Researcher: The target is a cyclic nucleotide-binding domain-containing protein from Capnocytophaga.

Target sequence: MLLNYFSSLTPLTEKESALIDSLFVERTFRKRETLWQEGDPCKYFYFVEEGCLKLYKVDDKGGEHIFQFATENHWLTDMRSFQEKTPSLLTAEALEETSTRAITLENLNRLYEEIPALNLVFRKLSERNQQVLQDRILELLSGSAQDCYVSFSKHYPQLIHRLPQTQIAAFLGITPEFFSKMKAQLLRQ

Starting minibinder sequence: GDDDDDDDDEDDEEDEEEIEDLLGEFGELYEEAVDDDDDDDEDARNQRGRDAFALQLAVQDFQDFLAQHGDLAAAAAMLQFYLDIFDRARQ

Predicted structure:
Amino acid sequence: MLLNYFSSLTPLTEKESALIDSLFVERTFRKRETLWQEGDPCKYFYFVEEGCLKLYKVDDKGGEHIFQFATENHWLTDMRSFQEKTPSLLTAEALEETSTRAITLENLNRLYEEIPALNLVFRKLSERNQQVLQDRILELLSGSAQDCYVSFSKHYPQLIHRLPQTQIAAFLGITPEFFSKMKAQLLRQ
Amino acid sequence: GDDDDDDDDEDDEEDEEEIEDLLGEFGELYEEAVDDDDDDDEDARNQRGRDAFALQLAVQDFQDFLAQHGDLAAAAAMLQFYLDIFDRARQ
């Protein structure tokens, strides 16, 4: 899982693969278990081997806003909290039983020093994630809720039928009631 | 001449000031988006919800970028990029 992710992006020696394996620890979570809560520092950068995570915040009215999903071969962290060792403004939670490989900032920096090719791997990951986020922000501001849903379907095809509708609505920034109406209208087309 | 401000990467102190001003603008837009003074058009309420969410995501993206790269001029450019998008969407 983790080693296959890296080796698909850059050649690795046996020694380099062993180092990666030694610096990433296994972290497993039951459904609804939190990885961290708002107010706690995020101590790890997580790679999902199996399962699904969400990164979210609850507003003053109890509304849930989902900033990110992470499923197999995806990464999840609060980057500012992880890098700066400050409290996170977000909560990370497992949506189903989830297995991860997790790394501390100190050990990630060691990987960058020992395996320089990984710098490019993580830079491309960050650029891709930023591009996806920018597209999502533009769609929220200038597109319809339907446009946002179509985009979600393209980026997370494996999650469309896997997630509760209320969670998808929270990711799209709309109410469950509006999402239900929108989908009913879409099916009539 | 002595003021080459078209690039914003010449002085960290200038970039930090620009960032504070831009974040202030985001704060004002967020407060307007969450203001519950409305007229109950379901589409308008949902658009305000999406606007507020987009503004939160933009600030999160900025914070993540700055933490990863430490490039104040690029981070300021990112905030301005999001403000330009928001202004264009609301014309």

Every structure and effect discussed here comes from a computed model of the interface, not from measurement.

Would the binder edits L57D and R90Y help or hurt the interaction with the target?

Modeller: Hurt, badly, by prediction. Leu57, in the binder's second helix, nestles against the target's Phe67, Leu133, Arg136 and Ile137, while Arg90, in the third, hydrogen-bonds to the backbone of target Leu141. The edited binder has no reliable placement. Burying a charge in that largely greasy patch is a likely cause, though the edits aren't separated. The start remains the parent sequence, on which further edits build.

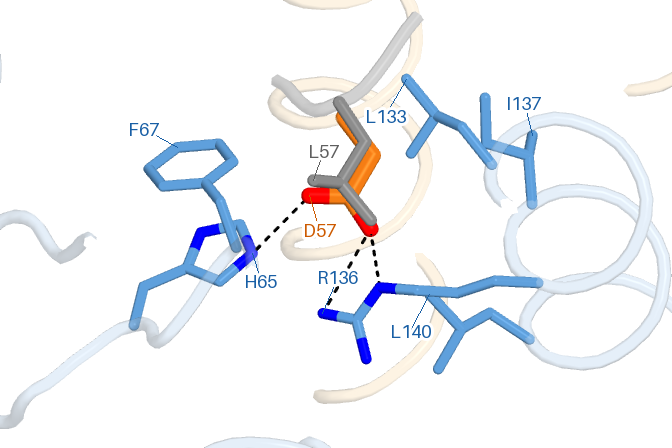
L57D beside target Phe67, Leu133, Arg136 and Ile137, with the old side chain gray, the new one orange and target residues blue. Dashes in these pictures mark polar contacts in a single prediction; only those that persist from model to model count as bonds in the text.

Researcher: Is this binder improved by A67L and F81I?

Modeller: It appears not; predicted binding worsens sharply. Binder Ala67 rests on the target's Arg80 and Gln83. Leucine touches Arg80 and Glu84 instead, and nearby binder residues 63 and 64 lose their packing, so the extra bulk may push this end of the helix away. Binder position 81 loses only a glancing contact. Neither edit is kept.

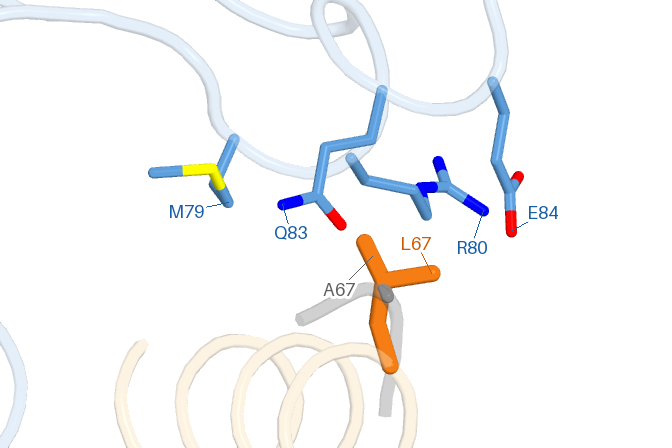
A67L with target Met79, Arg80, Gln83 and Glu84.

Researcher: Could L57E and Y82A cost the binder some of its grip on the target?

Modeller: Yes, the predicted grip loosens drastically, leaving no dependable pose. Glutamate is longer than aspartate but brings the same charge to leucine's hydrophobic seat. Alanine also removes the binder ring that covers target Gln134 and Ile137. Either could be responsible, and both are dropped.

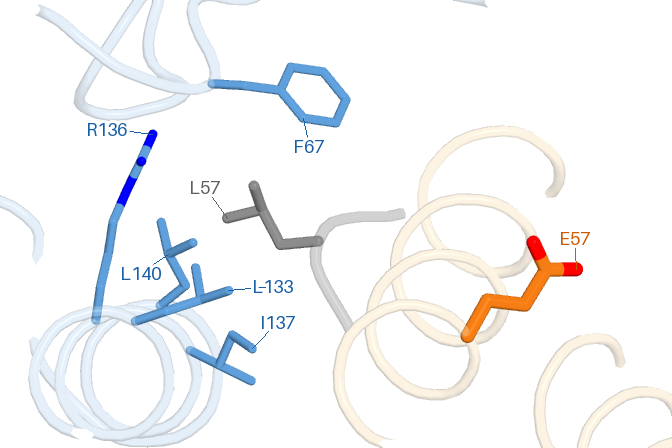
L57E, laid onto the earlier design's pose, near target Phe67, Leu133, Arg136 and Ile137.

Researcher: Would E42F, A67E and R90E help or hurt?

Modeller: They are predicted to hurt severely. Binder Glu42 lies on target Phe178 and forms a salt bridge with Lys181, which phenylalanine cannot do. Glutamate enlarges the small residue facing target Arg80, and at binder position 90 it replaces a hydrogen-bond donor with an acceptor. With no trustworthy pose, the blame can't be divided. The parent sequence stays.

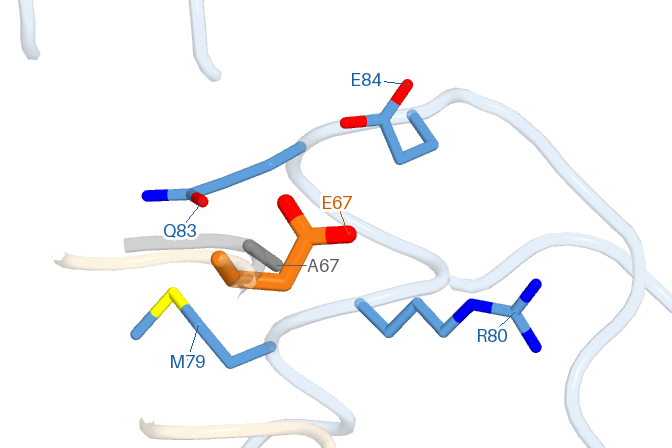
A67E near target Met79, Arg80, Gln83 and Glu84.

Researcher: Is the binder improved by A54P and A67G?

Modeller: It appears not; modelled binding is far weaker, and no convincing complex forms. Binder Ala54 sits against target Leu140 and Leu141. Proline disrupts helical hydrogen bonding and glycine makes a helix floppier, so together they may undermine the main binding helix. Both are discarded.

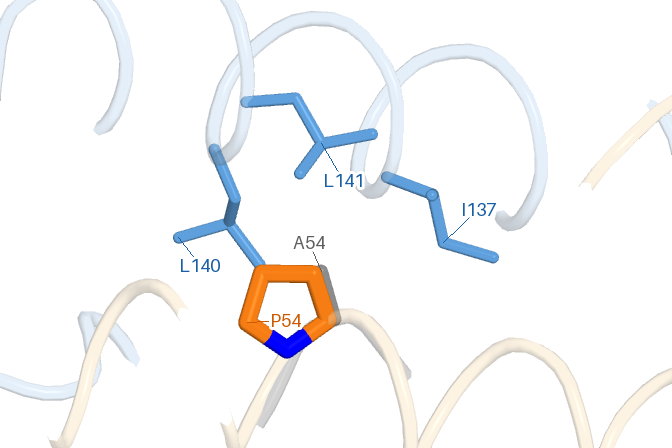
A54P beside target Ile137, Leu140 and Leu141.

Researcher: Could D61N and F65S cost it some grip?

Modeller: No, the predicted grip stays about as before. Binder Asn61 keeps aspartate's contact with target Leu133 and adds a hydrogen bond to Gln130. Binder Phe65 only grazes that glutamine, so serine has little contact to lose. The parent sequence is unchanged.

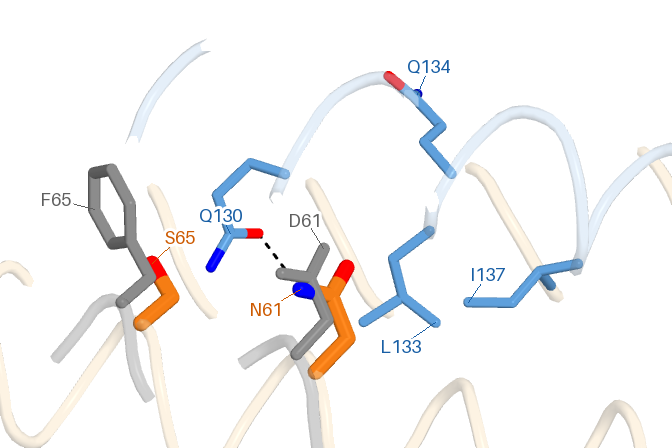
D61N and F65S with target Gln130, Leu133, Gln134 and Ile137.

Researcher: Would F65Y and H69F help or hurt?

Modeller: Help, according to the prediction. Binder Tyr65 settles against target Gln130, and Phe69 reaches target Ser126, where histidine has no lasting contact. The rings seem to extend the covered surface along this target helix, though neither can be credited alone. Binder Arg50 also gains a hydrogen bond to the backbone of target Gly143. This design becomes the parent sequence.

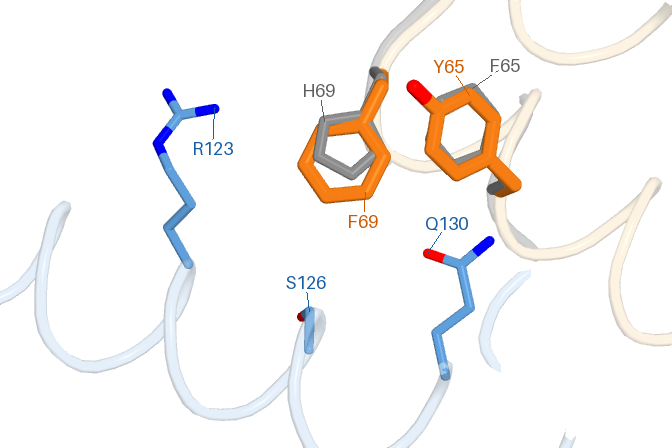
F65Y and H69F alongside target Arg123, Ser126 and Gln130.

Researcher: Is it improved by A54I, Q68Y and F81Y?

Modeller: It appears not; expected binding worsens. Binder Tyr68 trades glutamine's hydrogen bond with target Ser126 for bonds to the backbone of Phe122 and Arg123, and binder Tyr81 shifts from target Gln134 to Leu138. Ile54 touches the same target leucines as alanine, but its binder neighbours Gln47 and Arg50 lose hold of target Leu140 and Gly143. Added bulk may be prying that region apart. None is retained.

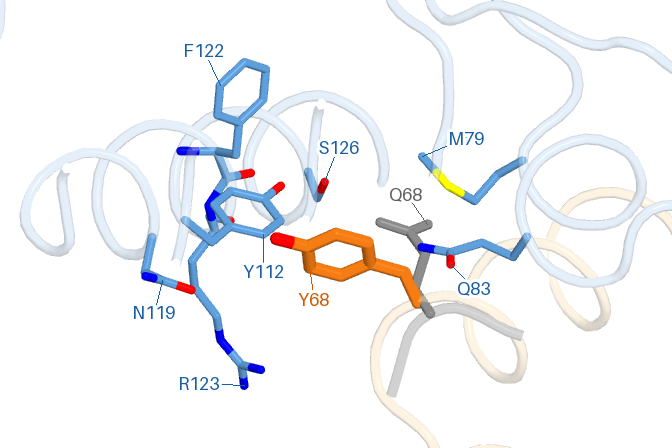
Q68Y among target Met79, Phe122, Arg123 and Ser126.

Researcher: Could Q47T and F86W cost some grip?

Modeller: Yes, the modelled grip loosens. Binder Gln47 hydrogen-bonds to the backbone of target Leu140, which the shorter threonine apparently cannot reach, and binder Arg50 slips off that leucine too. Trp86 leans on target Leu141 just as phenylalanine does. The lost bond is the more visible explanation. The parent sequence stands.

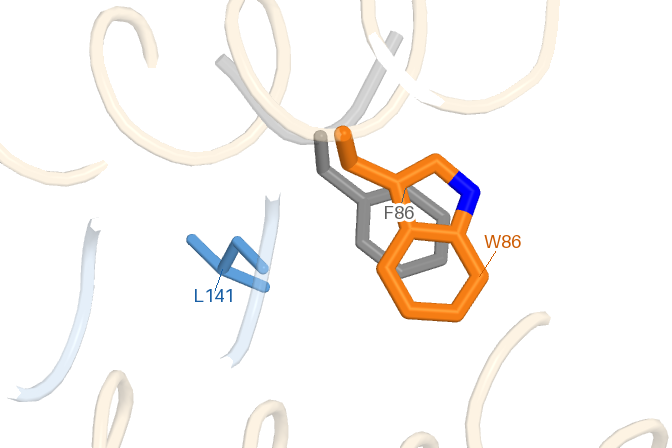
F86W against target Leu141.

Researcher: Would R50K and Q63Y help or hurt?

Modeller: They are computed to help. Binder Lys50 retains arginine's packing on target Leu140 and Ile174 and its bond to the Gly143 backbone, while leaving Ala145 and Gly173. Binder Tyr63 takes over glutamine's contact with target Arg80, and a ring offers arginine a broader face. Binder Phe69 also picks up target Arg123. The contacts don't single out a cause. Both edits enter the parent sequence.

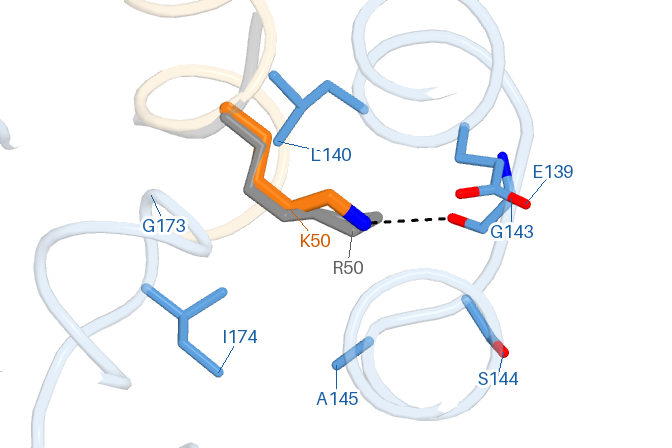
R50K surrounded by target Leu140, Gly143, Ala145, Gly173 and Ile174.

Researcher: Is the binder improved by E42D, K50R and A89R?

Modeller: It appears not; predicted binding weakens. The shorter binder Asp42 loses the salt bridge to target Lys181. Arg50 touches more of the target than lysine but lacks the bond to Gly143, although arginine makes it in earlier designs. Binder Arg89 swaps packing on target Leu141 for a bond to its backbone, and binder Gln47 lets go of target Leu140. The losses plausibly add up, and the edits are set aside.

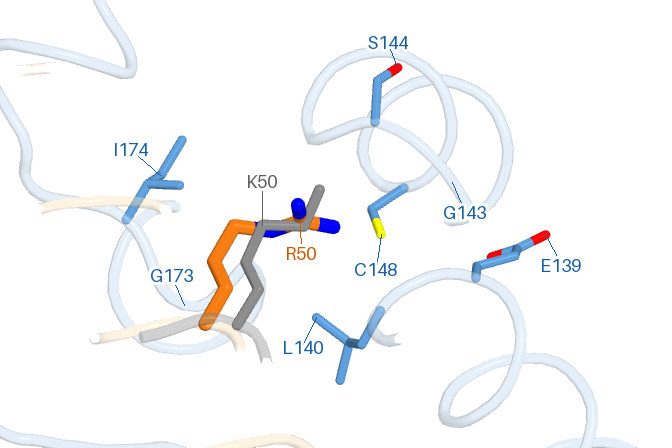
K50R near target Leu140, Gly143, Gly173 and Ile174.

Researcher: Could N46Q and Q68V cost some grip?

Modeller: No, the computed grip is essentially unchanged. Binder Gln46 stays on target Phe178, and its extra length allows hydrogen bonds to both the side chain and backbone of Thr175. Binder Val68 keeps target Met79 but cannot hydrogen-bond to Ser126. Gain and loss may cancel, and the parent sequence stays.

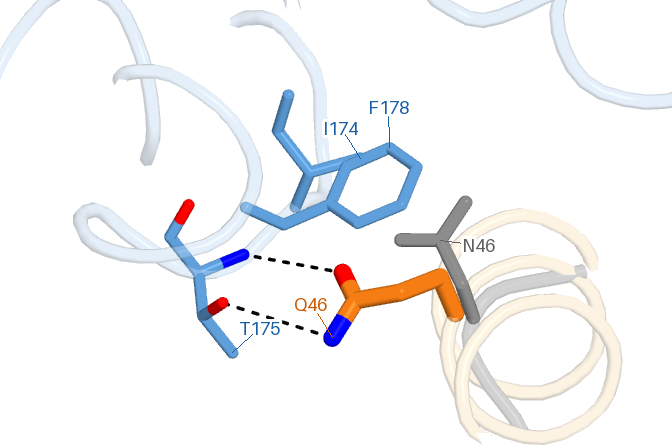
N46Q beside target Ile174, Thr175 and Phe178.

Researcher: Would N46Q, F53L and D61L help or hurt?

Modeller: Help, the prediction says. Binder Gln46 again bonds to target Thr175, now with Gln68 intact. Leu61 spreads across the target's Gln130, Leu133, Gln134 and Ile137, where aspartate meets only Leu133; a nonpolar side chain should suit that surface. Leu53 touches less than phenylalanine, keeping target His65, Leu140 and Gly173. Meanwhile the binder's first helix engages, with Tyr30 hydrogen-bonding to target Asp59 and His65, and Val34 meeting Lys61. All these edits are carried into the parent sequence.

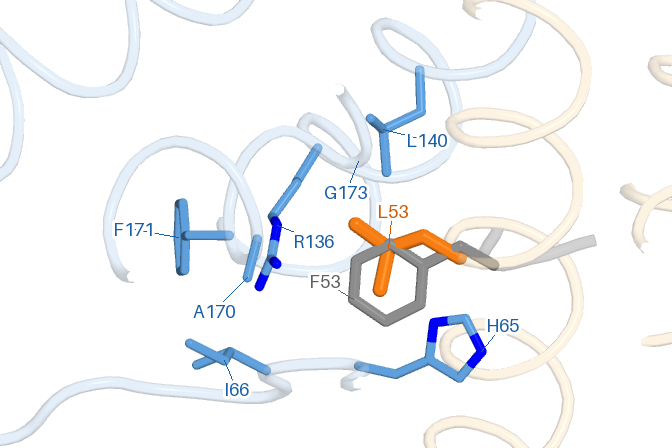
F53L with target His65, Ile66, Arg136, Leu140 and Gly173.

Researcher: Is it improved by Q47W and A67P?

Modeller: It appears not; modelled binding falls steeply. Binder Trp47 gives up the bond to the target Leu140 backbone and lies on Ser144, Ala145 and Ile174. Pro67 leaves target Arg80, only brushes Gln83, and probably distorts its helix. Binder Tyr30 loses its hydrogen bonds as well. Neither edit is adopted.

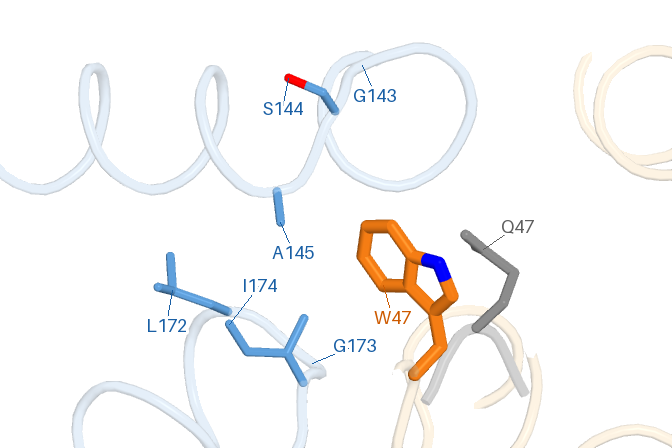
Q47W, with the old binder laid onto the new pose, near target Ser144, Ala145 and Ile174.

Researcher: Could D36M and L53F cost some grip?

Modeller: Yes, the expected grip loosens. Binder position 36 is in a loop, with no stable target contact either way, which points toward position 53. Phenylalanine there adds target Phe67, Arg136 and Leu172, yet the binder loses Tyr30's hydrogen bonds and Val34's packing. I infer that the smaller leucine leaves room for the first helix to dock. The parent sequence keeps Asp36 and Leu53.

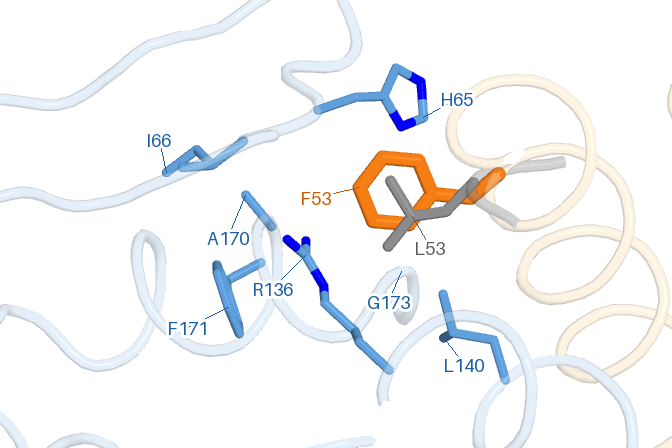
L53F near target His65, Arg136, Leu140 and Gly173.

Researcher: Would Y82V and F86W help or hurt?

Modeller: Neither, really, as predicted. Binder Val82 keeps target Ile137 but loses Leu138, and Trp86 still covers Leu141. These third-helix positions seem to accept hydrophobic residues of different sizes. That also suggests Q47T is the costlier edit in its earlier pairing with F86W, though the background differs. The parent sequence is retained.

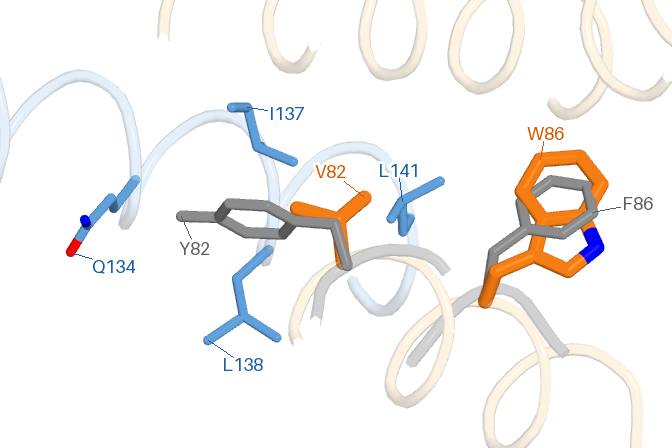
Y82V and F86W facing target Gln134, Ile137, Leu138 and Leu141.

Researcher: Is the binder improved by L57Y, A58W and L61R?

Modeller: It appears not; predicted binding deteriorates greatly, with no credible pose. Binder Leu57 and Leu61 both cover target Leu133 and Ile137, and Ala58 skims Ile137. Large rings and a charged arginine probably overcrowd this hydrophobic stretch, though their separate effects are unknown. They are not kept.

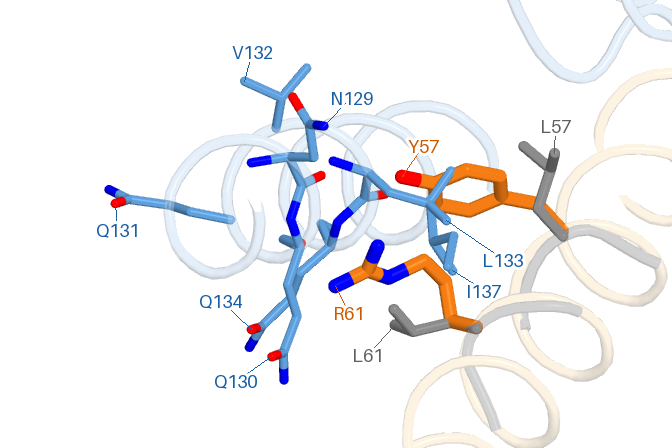
L61R and L57Y, laid onto the earlier design's pose, by target Gln130, Leu133, Gln134 and Ile137.

Researcher: Which design is best overall?

Modeller: The one carrying N46Q, R50K, F53L, D61L, Q63Y, F65Y and H69F. Its modelled interface is confident, and it is predicted to bind far better than the start.

Its sequence is: GDDDDDDDDEDDEEDEEEIEDLLGEFGELYEEAVDDDDDDDEDARQQRGKDALALQLAVQLFYDYLAQFGDLAAAAAMLQFYLDIFDRARQ

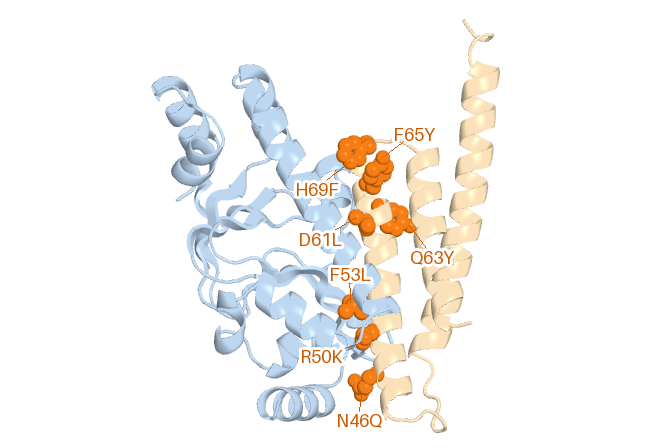
The whole final complex, with the target pale blue, the binder pale orange and side chains that differ from the start as orange spheres.

Researcher: What does this target want from a binder?

Modeller: The predictions favor a helix laying moderately sized nonpolar residues along the target's Leu133, Ile137, Leu140 and Leu141: on the binder, Leu53, Ala54, Leu57 and Leu61. Hydrophobic residues at binder positions 82, 85 and 86 flank them, with some latitude in size at 82 and 86.

Around that core, they favor polar side chains long enough to reach their partners: binder Gln46 to target Thr175, Gln47 to the Leu140 backbone, Lys50 to the Gly143 backbone and Gln68 to Ser126. Binder Tyr30 adds bonds to target Asp59 and His65. Aromatics at binder positions 63, 65 and 69 accompany predicted gains, although the last two have no steady contact in the final model.

They disfavor acids or a bulky ring at binder position 57, proline in the binding helix, and replacing Gln47 or Ala67. Those edits always come with others, so individual blame remains an inference. Extra contacts at one residue, as with Phe53, can come with larger losses elsewhere.